# Reading an antibody interface with a tail assembly chaperone

The target is a tail assembly chaperone from Actinomycetes, possibly a single domain of the protein. The binder is an antibody Fv, numbered sequentially along each chain.

Target sequence: MALLSKDQITAADDRKWEDVPVPEWGGTVRLLGMSGTERNAYQSSLVVLGHDGKPQRMNMADQLAKLVAKCLVGEDYERLFTDKEVKALGAKNGAVLERLGKIAQRLSGLRKEDMEDAEGKSEPTPSDASTTG

Starting heavy and light chains: VH: EVQLQESGPSLVKPSQTLSLTCSVTGDSVTSTMWSWIRKFPGNKLEYMGYISSSGNARYHPSLKSRISITRDTSKNQHYLQLSSVTTEDTATYYCANSSLEYWGEGTLVTVSA VL: DIVLTQSPATLSVTPGDSVSLSCRASQSVENNLHWYQQKSHESPRLLIKYATELLSGIPSRFSGSGSGTDFTLSINSVETEDFGMYFCQQSRQRIKTFGGGTKLEIK

Structure prediction before any mutation:
């Protein structure tokens, strides 16, 4: 099998997406996995300065709202919530955001531990975990 | 309720640019994505691409170097341009809404010398 | 690129026969598979969305089944207005693809 050309790589539609029922909101939403650039930017944004000026990780609720905002798209695959609207999205049901966030993680190739504790110094071997329903 | 109508020339010479207009009524061209599809002789359908609610377009990879989908929000129209056409571009061209549930009537474009 | 293969290419039947049309995807499209009818000089008409959901106004003799890679459109007791082309279409990718079609014609 021949190696891919630059044009073939550029043209390939490699972004995964999934339509997810959300009965709590009365319908279905679409999640589109982040690009490599978006993922790196998202992961970098999870480290913020605390009140003491030292780096710490953003809390889980803020992380999930930001992640969902970057992945939640309309039928035209355009984001529904901008980075400036993350606070508004974060005001929605936390269990829904967690469920959508887990799917967004999977579609974007994010590992569970990357979304968690700013204090965690251990770096366990990545593993596939079954999704919770 | 949503109605779409294609318009443009029915005959185009090779090497020219094919230009078609889709007029939308009963909905806004900015409310959702809008698609172009063509049907070749022999009943083969090809999805050519779409324009999003924000005006960004995405195209079939085989057409990317020759295709442009644009819009005019004040006229509630979107447009297809296909450059450097050959006889292989002879087809019936359709515009459609996001779900591909509502289609225009289609317009036959013949590419011939 | 997801290739949809429809079979048979042509299906000749007498009105009243029941038929099944096949669509096979080169990779899983989950339930993102839709069925269209197109008669001569008409635009495609959406019959079934998401493999099994019959659109309003489409006769109940039409039904869809399948998921993943193998899908079937069934017509119980074909009527004369049912003759024409039938296409499957996947929406799993942002750029959609269509199958090659099955021609349903009178015997």
């Amino acid at each position: 099998m021949a190696l891919l050309s630059k044009d073939q790589i550029t043209a390939a539609d490699d972004r995964k997406w999934e339509d997810v029922p959300v009965p709590e909101w009365g319908g279905t939403v679409r999640l589109l996995g982040m690009s490599g650039t978006e993922r790196n930017a998202y992961q970098s944004s999870l480290v913020v300065l605390g009140h003491d000026g030292k780096p710490q990780r953003m809390n889980m609720a803020d992380q999930l709202a930001k992640l969902v905002a970057k992945c939640l798209v309309g039928e035209d695959y355009e984001r529904l919530f901008t980075d400036k609207e993350v606070k508004a999205l974060g005001a929605k049901n936390g269990a829904v955001l967690e469920r959508l966030g887990k799917i967004a993680q999977r579609l974007s190739g994010l590992r569970k531990e990357d979304m968690e504790d700013a204090e965690g110094k251990s770096e366990p071997t990545p593993s596939d975990a079954s999704t919770t329903g | 309720e949503v109605q779409l109508q294609e318009s443009g020339p029915s005959l185009v010479k090779p090497s020219q640019t094919l230009s078609l207009t889709c007029s939308v009524t009963g909905d806004s061209v900015t409310s959702t994505m809008w698609s172009w599809i063509r049907k070749f002789p022999g009943n083969k359908l090809e999805y050519m691409g779409y324009i999003s609610s924000s005006g960004n377009a995405r195209y079939h990879p085989s057409l990317k170097s020759r295709i442009s989908i644009t819009r005019d929000t004040s006229k509630n129209q979107h447009y297809l341009q296909l450059s450097s056409v050959t006889t292989e571009d002879t087809a019936t061209y359709y515009c459609a809404n996001s779900s591909l549930e509502y289609w225009g009537e289609g317009t036959l474009v013949t590419v011939s010398a | 690129d997801i290739v949809l293969t429809q079979s048979p290419a042509t299906l000749s039947v007498t009105p009243g026969d029941s038929v099944s049309l096949s669509c096979r995807a080169s990779q899983s499209v989950e339930n993102n598979l839709h069925w269209y009818q197109q008669k001569s000089h008409e635009s495609p008409r959406l019959l079934i969305k998401y493999a099994t959901e019959l659109l309003s106004g489409i006769p109940s003799r039409f039904s869809g089944s399948g998921s993943g890679t193998d899908f079937t459109l069934s017509i119980n007791s074909v009527e004369t207005e049912d003759f024409g082309m039938y296409f499957c279409q996947q929406s799993r990718q942002r750029i959609k693809t269509f199958g090659g079609g099955t021609k349903l014609e009178i015997k």

The site has two parts. The heavy chain mainly faces an acidic target loop containing Glu75, Asp76, Tyr77 and Glu78. The light chain meets Tyr77 and the stretch from Asp13 to the strand bearing Trp17.

Every structure and outcome here is computed, and no affinity has been measured. Each candidate is built on and compared with the reference, the best design so far.

## Heavy-chain Ser52Gly / light-chain Arg92Phe

Ser52, in CDR-H2, rests against target Asp76 and Glu78 and hydrogen-bonds to the latter. Arg92, in CDR-L3, bonds through its backbone to target Trp17. Is this pair predicted to enhance affinity, reduce it or be neutral?

Result: Strongly affinity-reducing in the prediction. The starting design remains the reference.

No reliable pose emerges. Glycine may loosen its loop, or phenylalanine may fit poorly, but their effects cannot be separated.

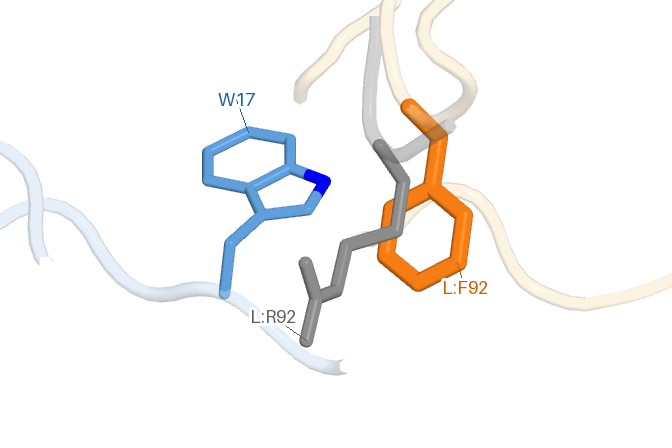
Light-chain Arg92Phe near target Trp17, with the old side chain gray, the new one orange and target residues blue. Each close-up shows one of several predicted models, with close polar atoms joined by dashes; the text follows the consensus of the predictions, so the two can differ.

## Heavy-chain Ser52Ala / light-chain Gln93Lys

Here Ser52 gives up its hydroxyl, the group bonding to target Glu78. Gln93, in CDR-L3, only grazes target Asp13 and Tyr77. How do these substitutions change modelled binding?

Result: They boost predicted binding, and both enter the reference.

Ala52 still nestles against Asp76 and Glu78, while Lys93 hydrogen-bonds to the Asp13 backbone. Heavy-chain Ser54 now packs against Glu78, and heavy-chain Asn56 loses its bond to it. The serine hydroxyl appears dispensable, though either substitution could supply the gain.

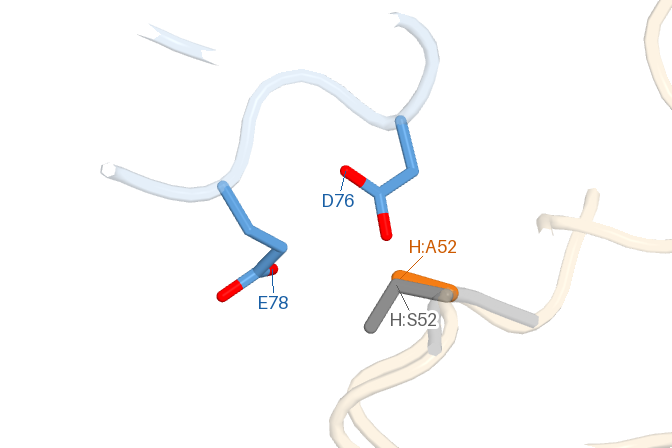
Heavy-chain Ser52Ala beside target Asp76 and Glu78.

## Heavy-chain Tyr50His

Tyr50 lies in CDR-H2, brushing target Asp76 and Tyr77. Is binding expected to be lost with histidine?

Result: Yes, predicted binding declines, and Tyr50 stays.

His50 keeps no stable contact with the target, although light-chain Asn32 gains packing on Trp17. The larger tyrosine may fill space or support its neighbours in ways its slight contacts understate.

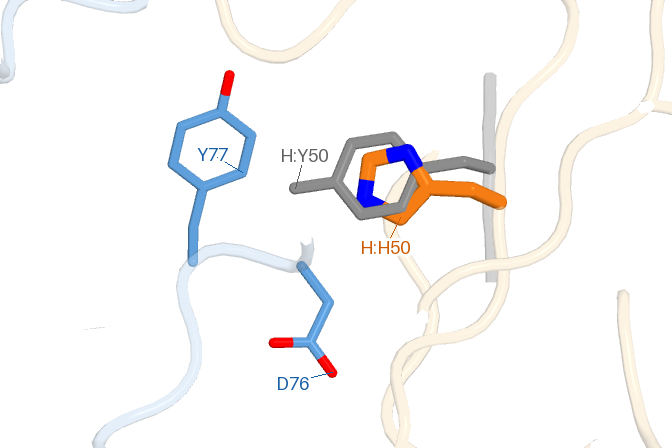
Heavy-chain Tyr50His near target Asp76 and Tyr77.

## Heavy-chain Asn56Met / light-chain Arg94His

Asn56, in CDR-H2, now hardly reaches target Glu78. Arg94, in CDR-L3, forms a salt bridge and a backbone hydrogen bond with target Asp13. It also lies against Tyr77 and the like-charged Arg15. Would you expect a better or a worse binder?

Result: A far worse binder by prediction. The reference stands.

The complex cannot be placed with confidence. Histidine is shorter and mostly uncharged, so it plausibly fails to replace arginine beside Asp13, but methionine may share the blame.

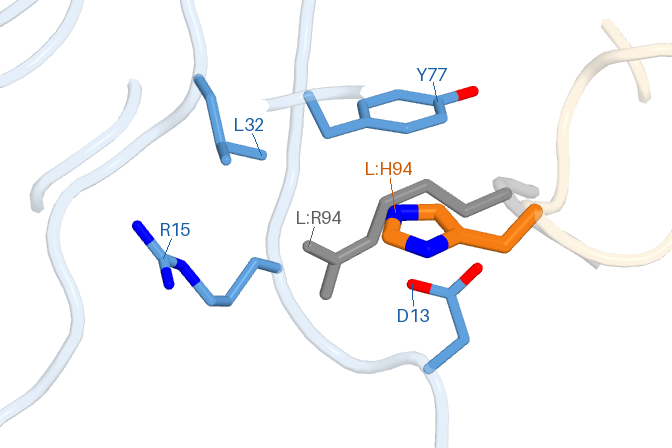
Light-chain Arg94His with target Asp13, Arg15, Leu32 and Tyr77.

## Heavy-chain Ser53Gly/Ser98Thr

Ser53, in CDR-H2, hydrogen-bonds to target Asp76 through both backbone and side chain. Ser98, in CDR-H3, hydrogen-bonds to target Glu75. Is the pair harmful or helpful to the modelled complex?

Result: Harmful in the model, so neither is kept.

Gly53 retains only the backbone bond. Thr98 touches Glu75 without bonding, and heavy-chain Thr32 also loses its bond to Glu75. Heavy-chain Asn56 regains its bond to Glu78, but that probably cannot offset leaving the other carboxylates with fewer partners.

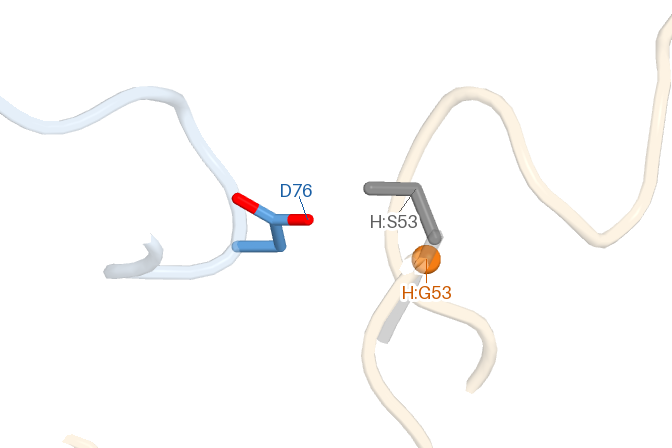
Heavy-chain Ser53Gly beside target Asp76.

## Light-chain Ser91Gly

Ser91, in CDR-L3, has only marginal contact with target Trp17 and Tyr77. Would you class glycine here as affinity-enhancing, affinity-reducing or affinity-neutral?

Result: About neutral for predicted affinity. The reference keeps Ser91.

Gly91 is just as peripheral, and light-chain Lys96 picks up a hydrogen bond to Tyr77. The serine side chain seems to contribute little.

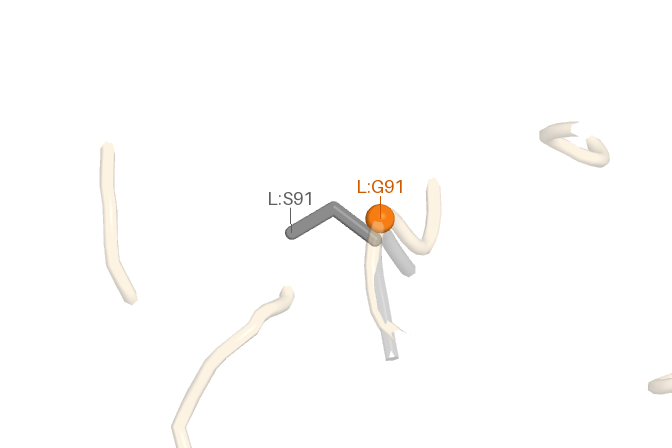
Light-chain Ser91Gly, with no target residue close enough to be drawn.

## Light-chain Asn32Tyr

Asn32, in CDR-L1, just skims target Trp17 in the reference. What does tyrosine do to computed binding?

Result: It strengthens predicted binding, and Tyr32 joins the reference.

The ring packs against Trp17, and the residue hydrogen-bonds to target Asp19. Tyrosine likely suits this strand because it offers both a broad aromatic face and a hydroxyl with long reach.

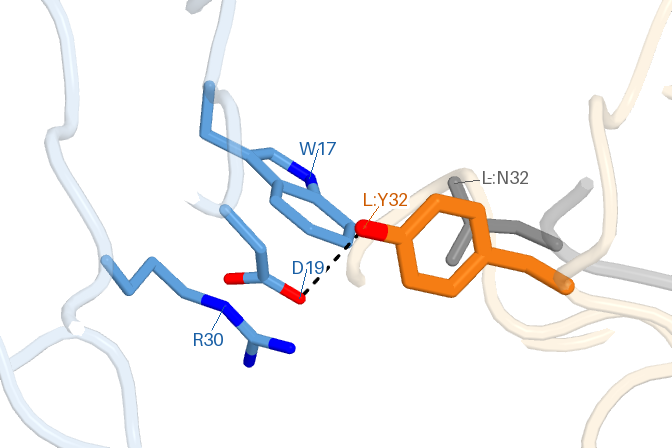
Light-chain Asn32Tyr with target Trp17, Asp19 and Arg30.

## Heavy-chain Ser98Val / light-chain Arg92Ser

Ser98 rests on target Glu75 and hydrogen-bonds to it, while Arg92 bonds to the backbone of target Trp17. Does the model lose binding with these substitutions?

Result: Yes, predicted binding falls sharply, and both are discarded.

No dependable pose is found. Valine has no hydroxyl to offer Glu75, and serine lacks arginine's reach. Both positions have now changed in other unfavorable candidates, but never alone, so neither can be singled out.

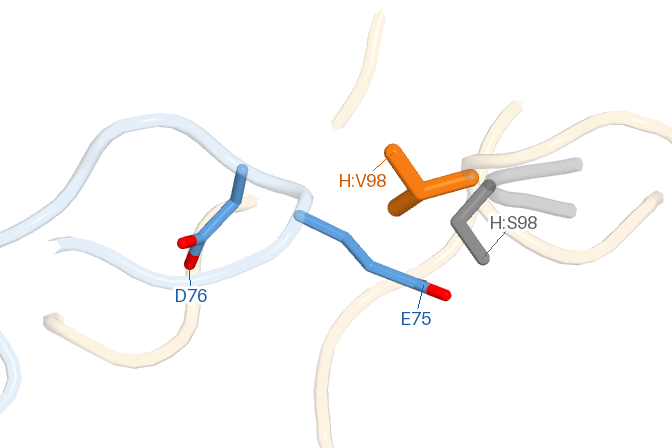
Heavy-chain Ser98Val near target Glu75 and Asp76.

## Heavy-chain Ala52Arg / light-chain Ser91Val

Ala52 sits against target Asp76 and Glu78, and Ser91 remains at the fringe of target Trp17 and Tyr77. Does this candidate make a better or a worse binder?

Result: A much worse one, as modelled. The reference is unchanged.

Arg52 forms a salt bridge with Glu78 and bonds to the backbones of Asp76 and Tyr77, while Val91 scarcely meets Trp17. Heavy-chain Ser54 loses its packing on Glu78, and light-chain Tyr32 its bond to Asp19. Added bulk at either position may shift the fit, costing more than the salt bridge repays.

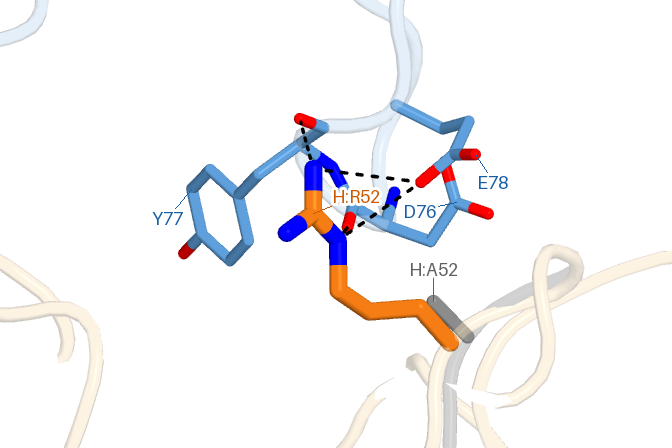
Heavy-chain Ala52Arg with target Asp76, Tyr77 and Glu78.

## Heavy-chain Ser54Phe / light-chain Tyr32Val

Ser54, in CDR-H2, touches and hydrogen-bonds to target Glu78. Tyr32 engages target Trp17 and Asp19. Do these substitutions help or harm the predicted complex?

Result: They harm it greatly in the prediction, and neither is carried forward.

The model settles on no trustworthy arrangement. Both new side chains lack a hydroxyl for the nearby carboxylates, and valine also gives up the aromatic ring, so either could be responsible.

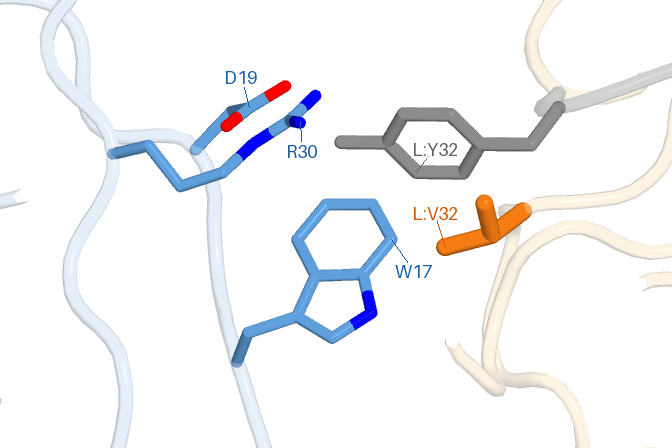
Light-chain Tyr32Val with target Trp17, Asp19 and Arg30.

## Light-chain Lys93Tyr

In the current reference, Lys93 makes only glancing contact with target Asp13 and Tyr77. Should tyrosine enhance affinity, reduce it or leave it level?

Result: Predicted affinity stays about level, and Lys93 remains.

Tyr93 lies along target Asp13 through Lys16 and makes a backbone bond to Trp17. Other contacts form, including heavy-chain Asn56 to Glu78 and light-chain Tyr32 to the Trp17 backbone. However, Tyr32 releases Asp19, light-chain Arg92 loses its backbone bond to Trp17, and heavy-chain Ser54 stops packing on Glu78. Gains and losses appear to cancel.

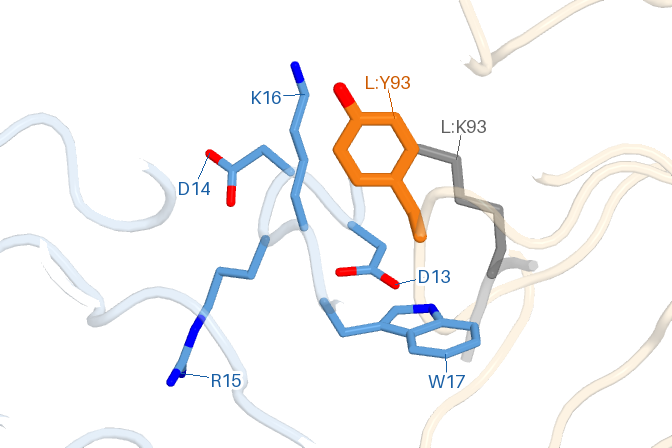
Light-chain Lys93Tyr alongside target Asp13, Asp14, Arg15, Lys16 and Trp17.

## Light-chain Arg94Lys

Arg94 still pairs with target Asp13 and lies against Arg15 and Tyr77. How does lysine alter modelled binding?

Result: It leaves predicted binding much as it is. Arg94 is retained.

Lys94 keeps the backbone bond and packs on Asp13 and Tyr77. The salt bridge disappears, as does the contact of heavy-chain Pro61 with target Ala11, but so does the close approach to positive Arg15. Relief of repulsion may balance the losses, and the salt bridge itself seems optional.

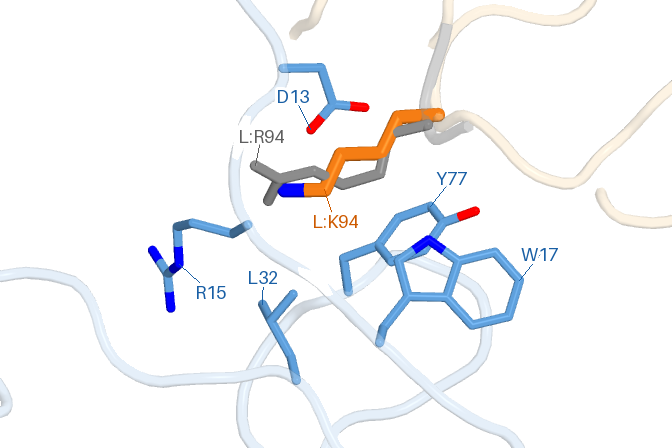
Light-chain Arg94Lys with target Asp13, Arg15, Trp17, Leu32 and Tyr77.

## Light-chain Lys93Gln

This substitution restores the starting residue where Lys93 lightly brushes target Asp13 and Tyr77. Is predicted binding lost?

Result: No, it is roughly preserved in the model. The reference keeps Lys93.

Gln93 only grazes Trp17 and Tyr77. This suggests that the earlier paired gain owes more to heavy-chain Ala52, although the arrival of light-chain Tyr32 makes the comparison indirect.

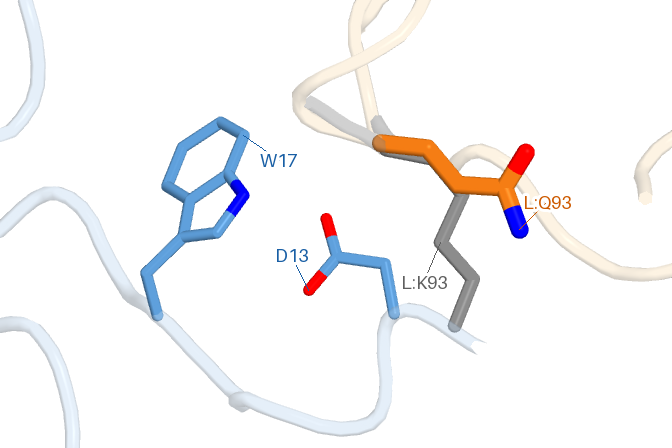
Light-chain Lys93Gln near target Asp13 and Trp17.

## Heavy-chain Ser53Arg / light-chain Lys96Pro

Ser53 holds target Asp76 through backbone and side-chain hydrogen bonds. Lys96, in CDR-L3, is barely in contact with target Tyr77. Is the binder expected to become better or worse?

Result: A better binder by prediction. This candidate becomes the reference.

Arg53 keeps the backbone bond, packs against Asp76 in a salt bridge, and reaches the Glu78 backbone. Heavy-chain Tyr50 now bonds to the Asp76 backbone, and heavy-chain Ser54 trades packing on Glu78 for a backbone bond. Pro96 has no persistent target contact. Charge complementarity is a plausible explanation, but proline could also help by shaping its loop.

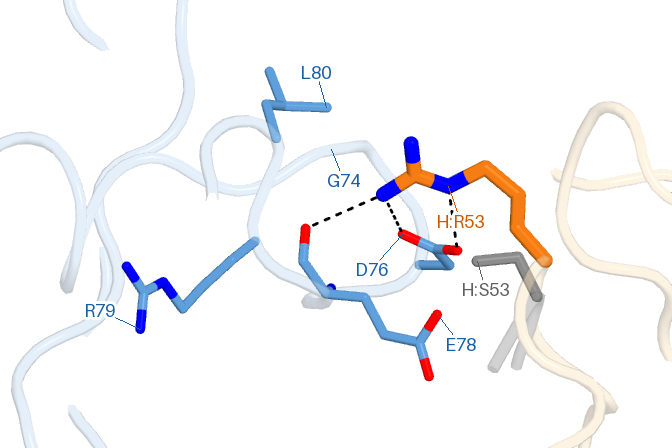
Heavy-chain Ser53Arg with target Gly74, Asp76, Glu78, Arg79 and Leu80.

## The final design

The best design overall carries heavy-chain Ser52Ala/Ser53Arg and light-chain Asn32Tyr/Gln93Lys/Lys96Pro. It is predicted to bind far better than the start, with a confidently modelled interface.

Final sequences: VH: EVQLQESGPSLVKPSQTLSLTCSVTGDSVTSTMWSWIRKFPGNKLEYMGYIARSGNARYHPSLKSRISITRDTSKNQHYLQLSSVTTEDTATYYCANSSLEYWGEGTLVTVSA VL: DIVLTQSPATLSVTPGDSVSLSCRASQSVENYLHWYQQKSHESPRLLIKYATELLSGIPSRFSGSGSGTDFTLSINSVETEDFGMYFCQQSRKRIPTFGGGTKLEIK

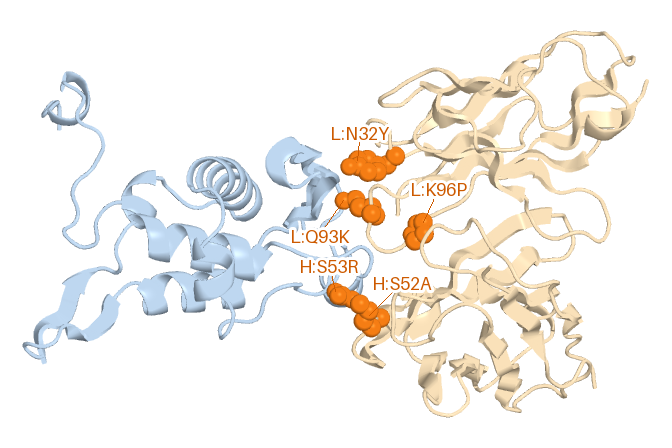
The whole final complex, with the target pale blue, the binder pale orange and side chains that differ from the start as orange spheres.

## What this target wants

At the acidic loop, the predictions favor hydrogen-bond donors and well-placed positive charge. The preferred heavy chain has Tyr50 and a small Ala52 beside target Asp76, Arg53 pairing with that aspartate, and serines at 54 and 98 for target Glu78 and Glu75.

On the light chain, they favor Tyr32 against target Trp17 and Asp19, Arg92 along the Trp17 backbone, and a long basic residue at 94 beside target Asp13. Position 93 accepts glutamine, lysine or tyrosine, 91 accepts serine or glycine, and 96 need not touch the target.

The predictions disfavor histidine at heavy-chain 50. Paired substitutions suggest, less certainly, avoiding glycine or arginine at heavy-chain 52, glycine at 53, and replacement of the serines at 54 and 98. The same caution covers light-chain valine at 32 or 91, histidine at 94, and loss of Arg92. Added contacts appear to pay only when the rest of the interface keeps its fit.